# Tuning a nanobody against a BrnT family toxin

The target is a bacterial protein of the BrnT toxin family, and the binder is a 118-residue nanobody.

Target sequence: MEFEWDEHHEPKNREKHQVSCEEAESVFGFGLFLGPVPCGVEERFSVMGVTKTERTLFVVYTLRQGKIRVISARDASKKERKAYEEKIKKASNL

Starting nanobody: QVQLVEYGGGSVQAGGYLRLSCVASGSDFSLHVMGWYRQAPGKERELVASINILRETRYADSVKGRFTISRDNAKNTVYLQMNSLKPEDTAVYYCAARSIFDGGEAYWGQGTQVTVSS

The two are predicted to dock like this:
């Protein structure tokens, strides 16, 4: 699977939220894929997951020409983290 | 939608090996988390192994070191190499897939029987 980063979103995520490309991409492994999010022009999706440094990230992405384009990546809010932790307590999910 | 078909089941003696394959049709295979589940008579279905879109793997403790999951995205296929088979591995094995775009449940194949005799 290939990722695509454009020059506007990669620096913004790194500078504003202190999230590297590698951290954001790692969430696509065993993260919790949450499905579509509201967006006007293109369909966007979200995923939450924990990095090696135990950060819980909330990542928004879209699919462009067969590649995953990350739109934003940030630390999850306290509310989002609690909801995530409740959902992942179930074992045996794919 | 995505259809999954399992191949490679059969009967073997304990200590033997089998290789299961699951061929997917439909949606883009590389964007799915793939896995194998099994269900023995009288037991609940359990996750055996999974492989995600980054090719990272997870295994049930009961199969670690004996089973290997892999994927070939060019062939839309996921594999389960089963070595050192035991009678307790006897079950129907199901292929499963879940899209990274879907917050819902996994898709399932019809299953293939694996029988390990002592």
């Amino acid at each position: 699977m290939e990722f695509e980063w454009d020059e506007h979103h990669e620096p913004k995520n790194r500078e504003k939220h202190q999230v590297s490309c590698e951290e954001a991409e790692s969430v696509f492994g065993f993260g919790l894929f949450l499905g579509p999010v509201p967006c006007g022009v293109e369909e966007r999706f979200s995923v939450m997951g924990v990095t090696k440094t135990e950060r819980t990230l909330f990542v928004v992405y879209t699919l462009r020409q067969g590649k995953i384009r990350v739109i934003s990546a940030r630390d999850a809010s306290k509310k989002e983290r609690k909801a995530y932790e409740e959902k992942i307590k179930k074992a045996s999910n794919l | 939608q995505v259809q999954l078909v399992e191949y490679g089941g059969g009967s073997v003696q304990a200590g033997g090996y089998l290789r299961l394959s699951c061929v997917a049709s439909g949606s883009d295979f590389s964007l799915h988390v793939m896995g194998w589940y099994r269900q023995a008579p009288g037991k609940e279905r359990e996750l055996v192994a999974s492989i995600n879109i980054l090719r990272e793997t997870r295994y049930a403790d009961s199969v670690k070191g004996r089973f290997t999951i892999s994927r070939d995205n060019a062939k839309n296929t996921v594999y389960l190499q089963m070595n050192s088979l035991k009678p307790e591995d006897t079950a129907v094995y199901y292929c499963a897939a879940r899209s990274i775009f879907d917050g819902g449940e996994a898709y399932w194949g019809q299953g293939t029987q694996v029988t390990v005799s002592s």

The site is a largely hydrophobic surface that includes target residues F28, G29 and F30 at the end of a helix, strand residues such as F33, Y61 and L63, and the terminal residues M1 and L94. All three of the nanobody's CDR loops reach it. Numbering runs sequentially along each chain, without an antibody scheme.

Each round modifies the best design so far, called the reference, and is compared with it. Every structure here, and every gain, loss or tie, comes from computation rather than measurement.

## Round 1: L31F

Binder L31, in CDR1, rests against target M1 and L63. Replacing it with phenylalanine is predicted to improve binding, and the variant becomes the reference. The ring keeps both partners and reaches target I68, while binder I53 and L54 now meet M1. A larger hydrophobic side chain probably fills this patch more completely.

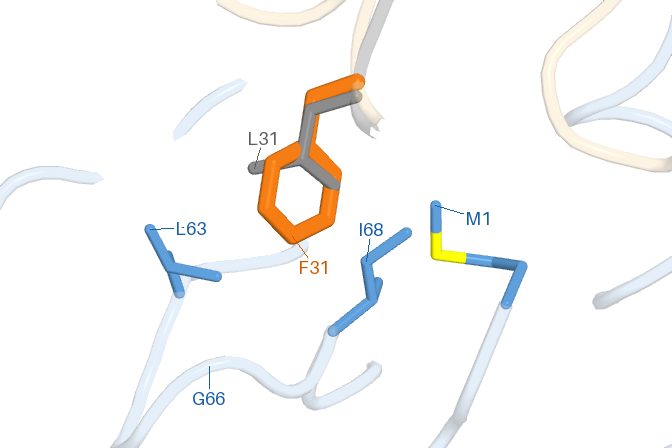
L31F beside target M1, L63, G66 and I68, with the old side chain gray, the new one orange and target residues blue. The close-ups each come from a single predicted structure, whose polar contacts are dashed; the text counts only contacts that most of the models share.

## Round 2: V33T

Also in CDR1, binder V33 leans on target L94. Threonine here is superior by the score, so the reference now carries L31F/V33T. The new residue has much the same shape as valine and meets the same leucine, leaving the gain unexplained by contacts.

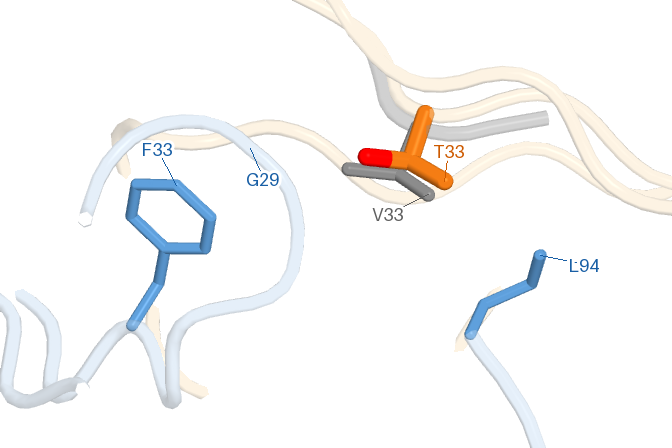
V33T with target G29, F33 and L94.

## Round 3: G103D

Binder G103, in CDR3, grazes target F33, L34 and G35. Aspartate is expected to reduce affinity sharply, and the variant has no reliable modelled position on the target. Glycine may let the loop approach closely where a charged side chain has no room.

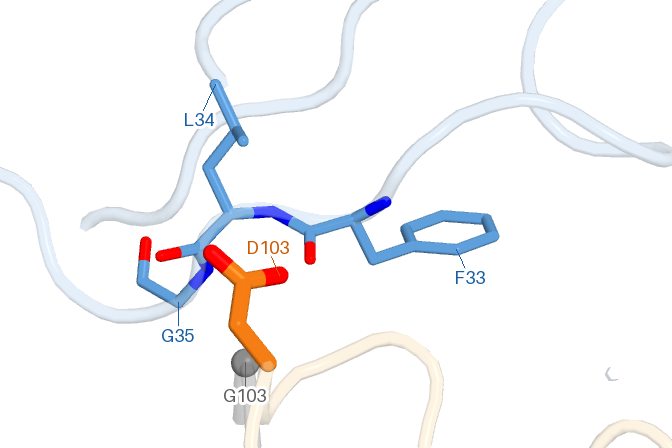
G103D overlaid on the reference pose, near target F33, L34 and G35.

## Round 4: S50R/T57V/R58K/A96V

In the binder's CDR2, R58 lies against target F30, T57 skims it, and S50 lightly touches both F30 and L94. A96, in CDR3, just reaches L94. Together, the four substitutions are far inferior by the score, with no dependable complex predicted. Crowding from the long arginine at 50 is plausible, but no single substitution can be blamed.

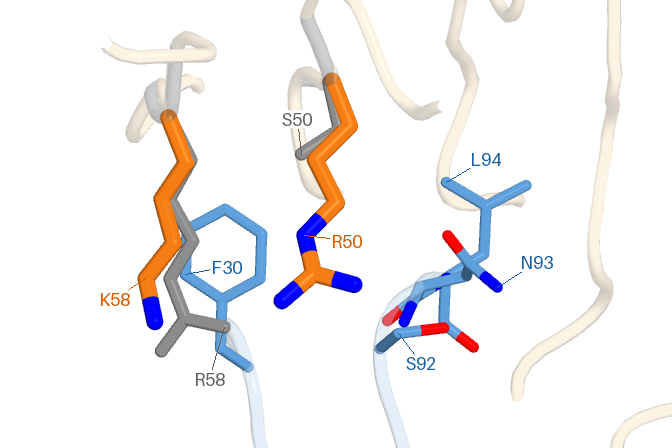
S50R and R58K overlaid on the reference pose, with target F30, S92, N93 and L94.

## Round 5: L54H

Binder L54, in CDR2, nestles among target M1, F3, F28 and G29. Histidine is predicted to impair binding. It retains F3 and forms a hydrogen bond to the backbone of target E25, but gives up the other partners. The polar bond apparently fails to repay the lost hydrophobic packing.

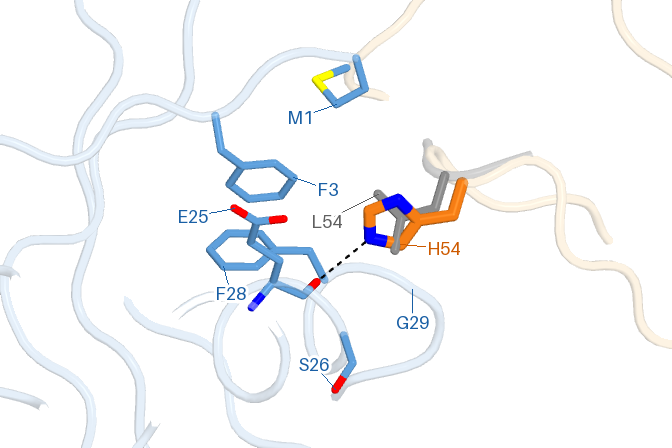
L54H among target M1, F3, E25, S26, F28 and G29.

## Round 6: F101W

In CDR3, binder F101 sits against target F45, Y61 and L63. With tryptophan, the design is expected to lose considerable affinity. The new ring still meets F45 and L63 but no longer Y61, suggesting that a broad, rigid side chain fits this spot awkwardly.

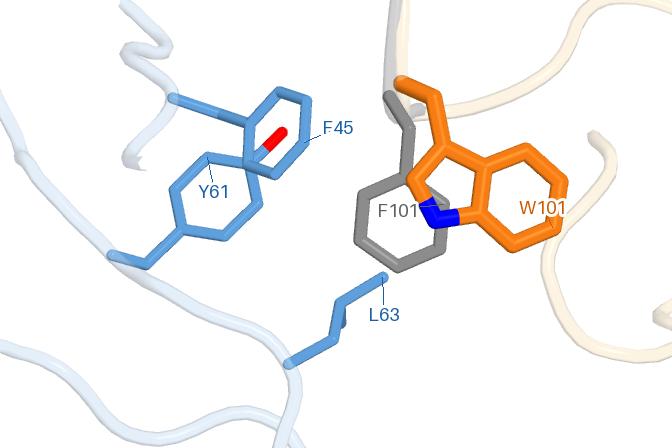
F101W against target F45, Y61 and L63.

## Round 7: A106P

Binder A106, late in CDR3, makes only glancing contact with target L94. Proline leaves the score essentially level, and the reference keeps alanine. P106 does settle against L94, so a fuller contact need not mean a better design.

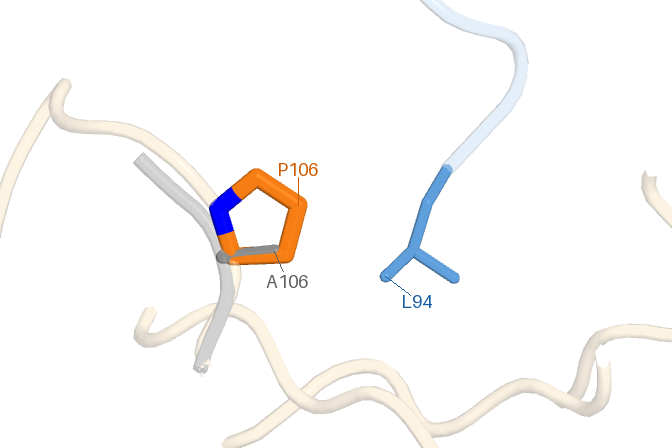
A106P next to target L94.

## Round 8: R58Y

This round changes only binder R58, which lies along target F30. Tyrosine is predicted to impair binding severely, and no convincing placement of the nanobody emerges. Pairing aromatic rings can be favorable, but the length and flat charged tip of arginine may suit this phenylalanine better.

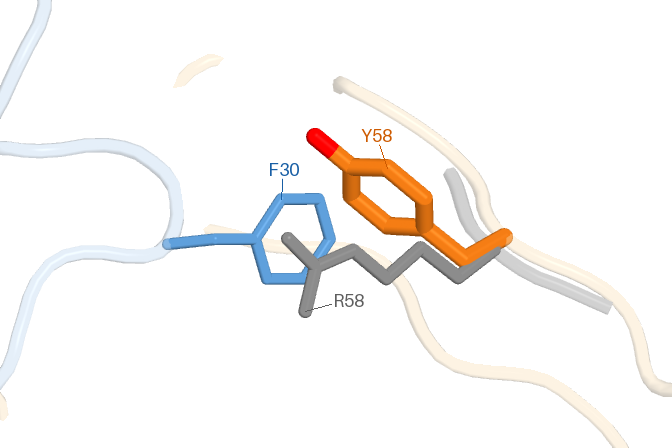
R58Y overlaid on the reference pose, beside target F30.

## Round 9: R98D

In the reference, binder R98 of CDR3 rests on target L94 and hydrogen-bonds to its backbone. The aspartate variant is far inferior by the score and cannot be placed with confidence. A short acidic side chain probably covers the leucine poorly, and it may be repelled by the carboxylate that ends the target chain there.

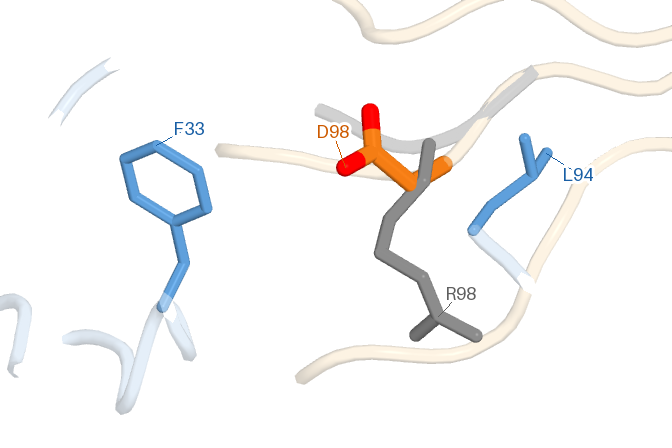
R98D overlaid on the reference pose, with target F33 and L94.

## Round 10: F31P

Binder F31 spans target M1, L63 and I68. Proline in its place is expected to reduce affinity greatly, and the model finds no trustworthy arrangement for the pair. Proline lacks the reach of phenylalanine and constrains the backbone, either of which could unseat CDR1.

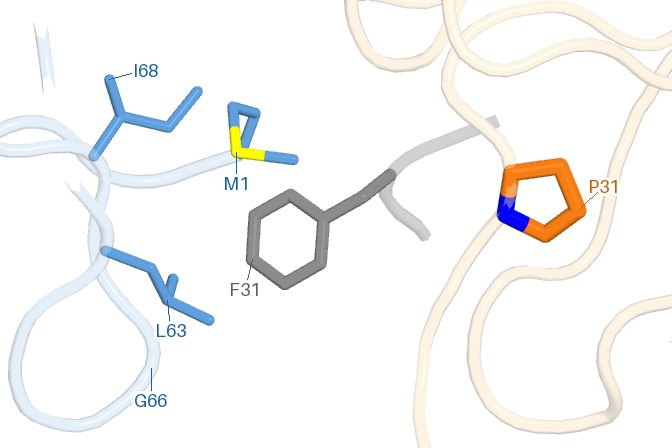
F31P overlaid on the reference pose, near target M1, L63, G66 and I68.

## Round 11: E56Q

Binder E56, in CDR2, is another neighbor of target F30. Swapping it for glutamine is predicted to impair binding. Q56 touches the same ring, so contacts do not account for the decline. The negative charge may matter, perhaps by helping to position nearby binder R58.

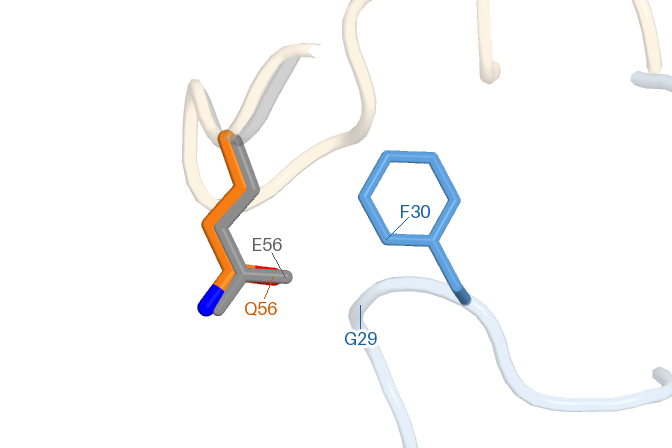
E56Q with target G29 and F30.

## Round 12: D28S/F31L/T33V/F101V

Binder D28 has no consistent partner on the target. F31 meets target M1, L63 and I68, T33 meets L94, and F101 meets F45, Y61 and L63. The combination, which restores the starting residues at 31 and 33, is much inferior by the score.

S28 stays out of contact and V33 keeps L94, but L31 loses I68 and V101 retains only F45. Binder I53 and L54 also leave target F28, and I100 leaves I68. Hydrophobic coverage thins across the site, though each substitution's share is unknown.

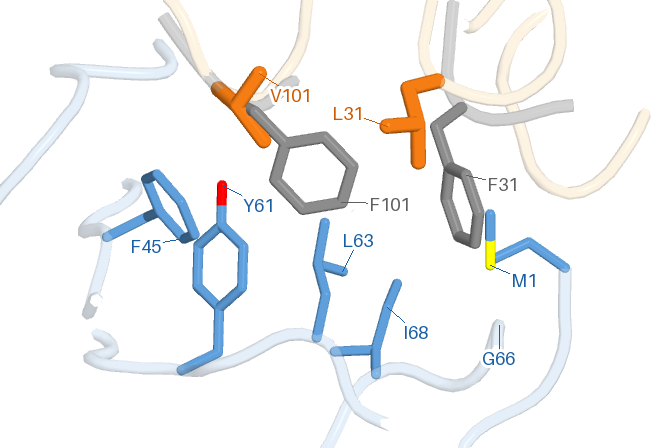
F101V and F31L with target M1, F45, Y61, L63, G66 and I68.

## Round 13: I100F

Binder I100, in CDR3, touches target F33 and I68, and its backbone hydrogen-bonds to Y61. Phenylalanine is expected to reduce affinity markedly. The ring lies against target F28, F33 and V47, with I68 and the hydrogen bond lost. Binder F101 parts from target F45 and Y61, while binder L47, S50 and A96 gain contact with L94. The extra bulk seems to shift the whole interface.

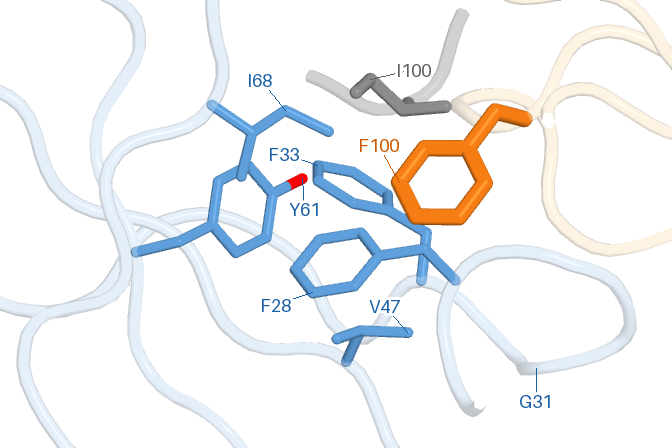
I100F among target F28, G31, F33, V47, Y61 and I68.

## Round 14: F31T

Here threonine replaces the binder ring that covers target M1, L63 and I68. The variant is inferior by the score. T31 reaches only M1, binder L54 loses its own contact with M1, and binder R98 loses its hydrogen bond to L94. Like the other variants at 31, this suggests that the patch prefers a large nonpolar residue.

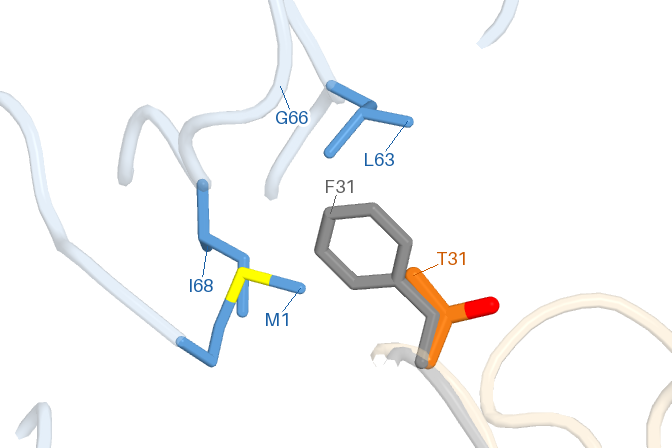
F31T with target M1, L63, G66 and I68.

## Round 15: N52Y

Binder N52, in CDR2, sits against target G29 and F30 and hydrogen-bonds to the G29 backbone. Tyrosine is predicted to impair binding substantially, leaving the placement of the nanobody uncertain. The loop runs close to the target backbone here, and a large ring probably cannot fit.

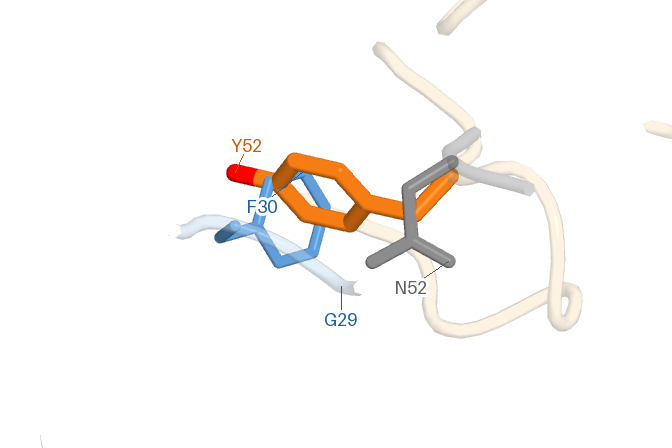
N52Y overlaid on the reference pose, at target G29 and F30.

## Round 16: S30A

Binder S30, in CDR1, brushes target M1. Alanine is expected to leave affinity about the same, and serine stays in the reference. A30 makes the same faint contact, so the hydroxyl appears to contribute little.

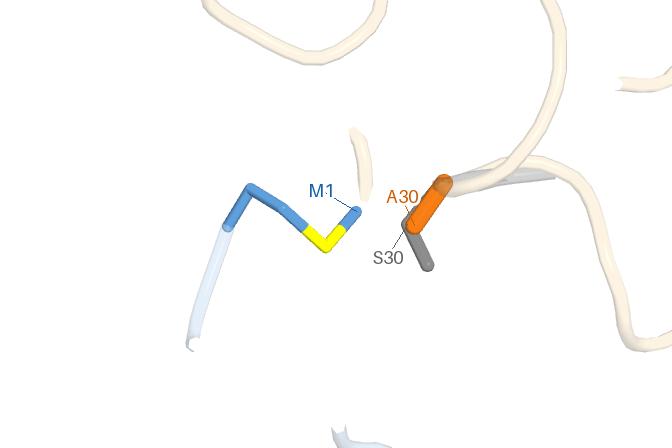
S30A near target M1.

## Round 17: L54A

This substitution shortens binder L54, the partner of target M1, F3, F28 and G29. By the score, the result is far inferior. Alanine keeps only M1. Binder F31 also loses M1, I53 loses F28, and R98 loses its hydrogen bond to L94. Together with the histidine result, this suggests that leucine's nonpolar bulk both fills the patch and steadies other contacts.

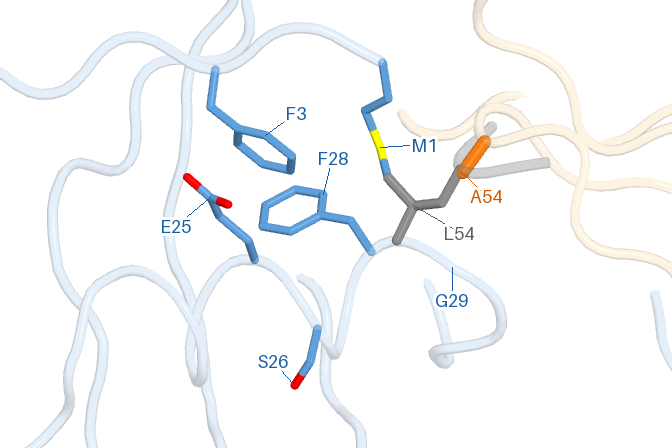
L54A among target M1, F3, E25, S26, F28 and G29.

## Round 18: N52S/R98Q/F101R/G104L

Binder N52 and R98 touch and hydrogen-bond to target G29 and L94 respectively, and N52 also meets F30. F101 lies on target F45, Y61 and L63, while G104 has no lasting contact. This set is expected to enhance affinity and becomes the reference.

S52 and Q98 keep their packing partners without the hydrogen bonds, and L104 grazes target F33. R101 drops Y61 but stays against F45 and L63 and forms a salt bridge with target E43. Binder F31 trades I68 for G66 and K67, and I100 gains L63.

The salt bridge is an attractive explanation, since arginine can lay its flexible chain over hydrophobic residues while its tip reaches an acid. That could be why losing Y61 is tolerated here and not with tryptophan. However, none of these substitutions is tested alone, so the credit belongs to the group.

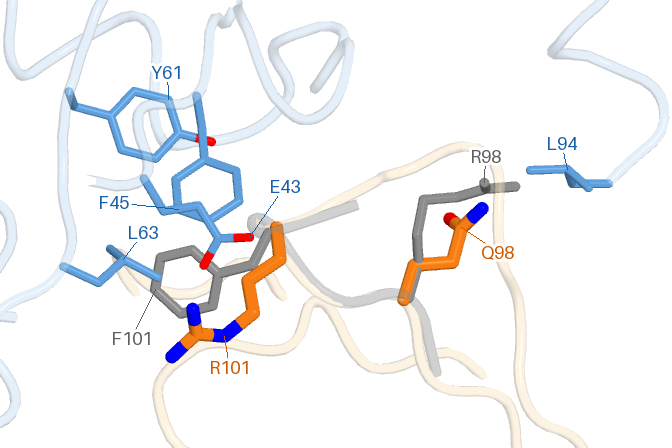
F101R and R98Q with target E43, F45, Y61, L63 and L94.

## The resulting design

The best design overall carries L31F/V33T/N52S/R98Q/F101R/G104L. It is far superior to the starting nanobody by the score, and its interface is predicted with confidence.

Final sequence: QVQLVEYGGGSVQAGGYLRLSCVASGSDFSFHTMGWYRQAPGKERELVASISILRETRYADSVKGRFTISRDNAKNTVYLQMNSLKPEDTAVYYCAAQSIRDGLEAYWGQGTQVTVSS

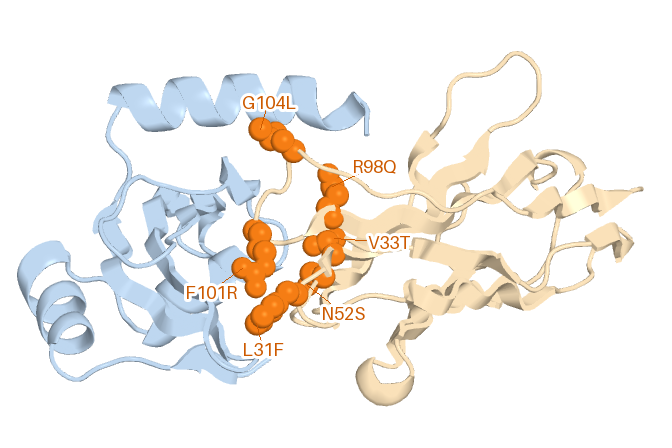
The final complex, with the target pale blue, the binder pale orange and side chains that differ from the start as orange spheres.

## What this target wants from a binder

The predictions favor hydrophobic side chains of the right size at three binder positions. Phenylalanine at 31 covers target M1 and L63. Leucine at 54, supported by I53, fills the patch around target M1, F3, F28 and G29. Isoleucine at 100 meets target F33, L63 and I68 while its backbone bonds to Y61.

Where the loops run close to the target, the favored residues are compact: serine or asparagine at binder position 52, and glycine at 103, which in the final model makes a backbone hydrogen bond with target F33. Binder E56 and R58 are worth keeping against target F30, and threonine is preferred to valine at 33 for unclear reasons.

Within the best combination, arginine at binder position 101 joins hydrophobic contact to a salt bridge with target E43. Glutamine at 98 covers target L94, so a positive charge there appears dispensable.

The predictions argue against smaller or more polar residues at binder positions 31 and 54, aromatic rings at 52, 58 and 100, tryptophan at 101, and aspartate at 98 or 103. The small changes tried at the rim, at 30 and 106, make little predicted difference.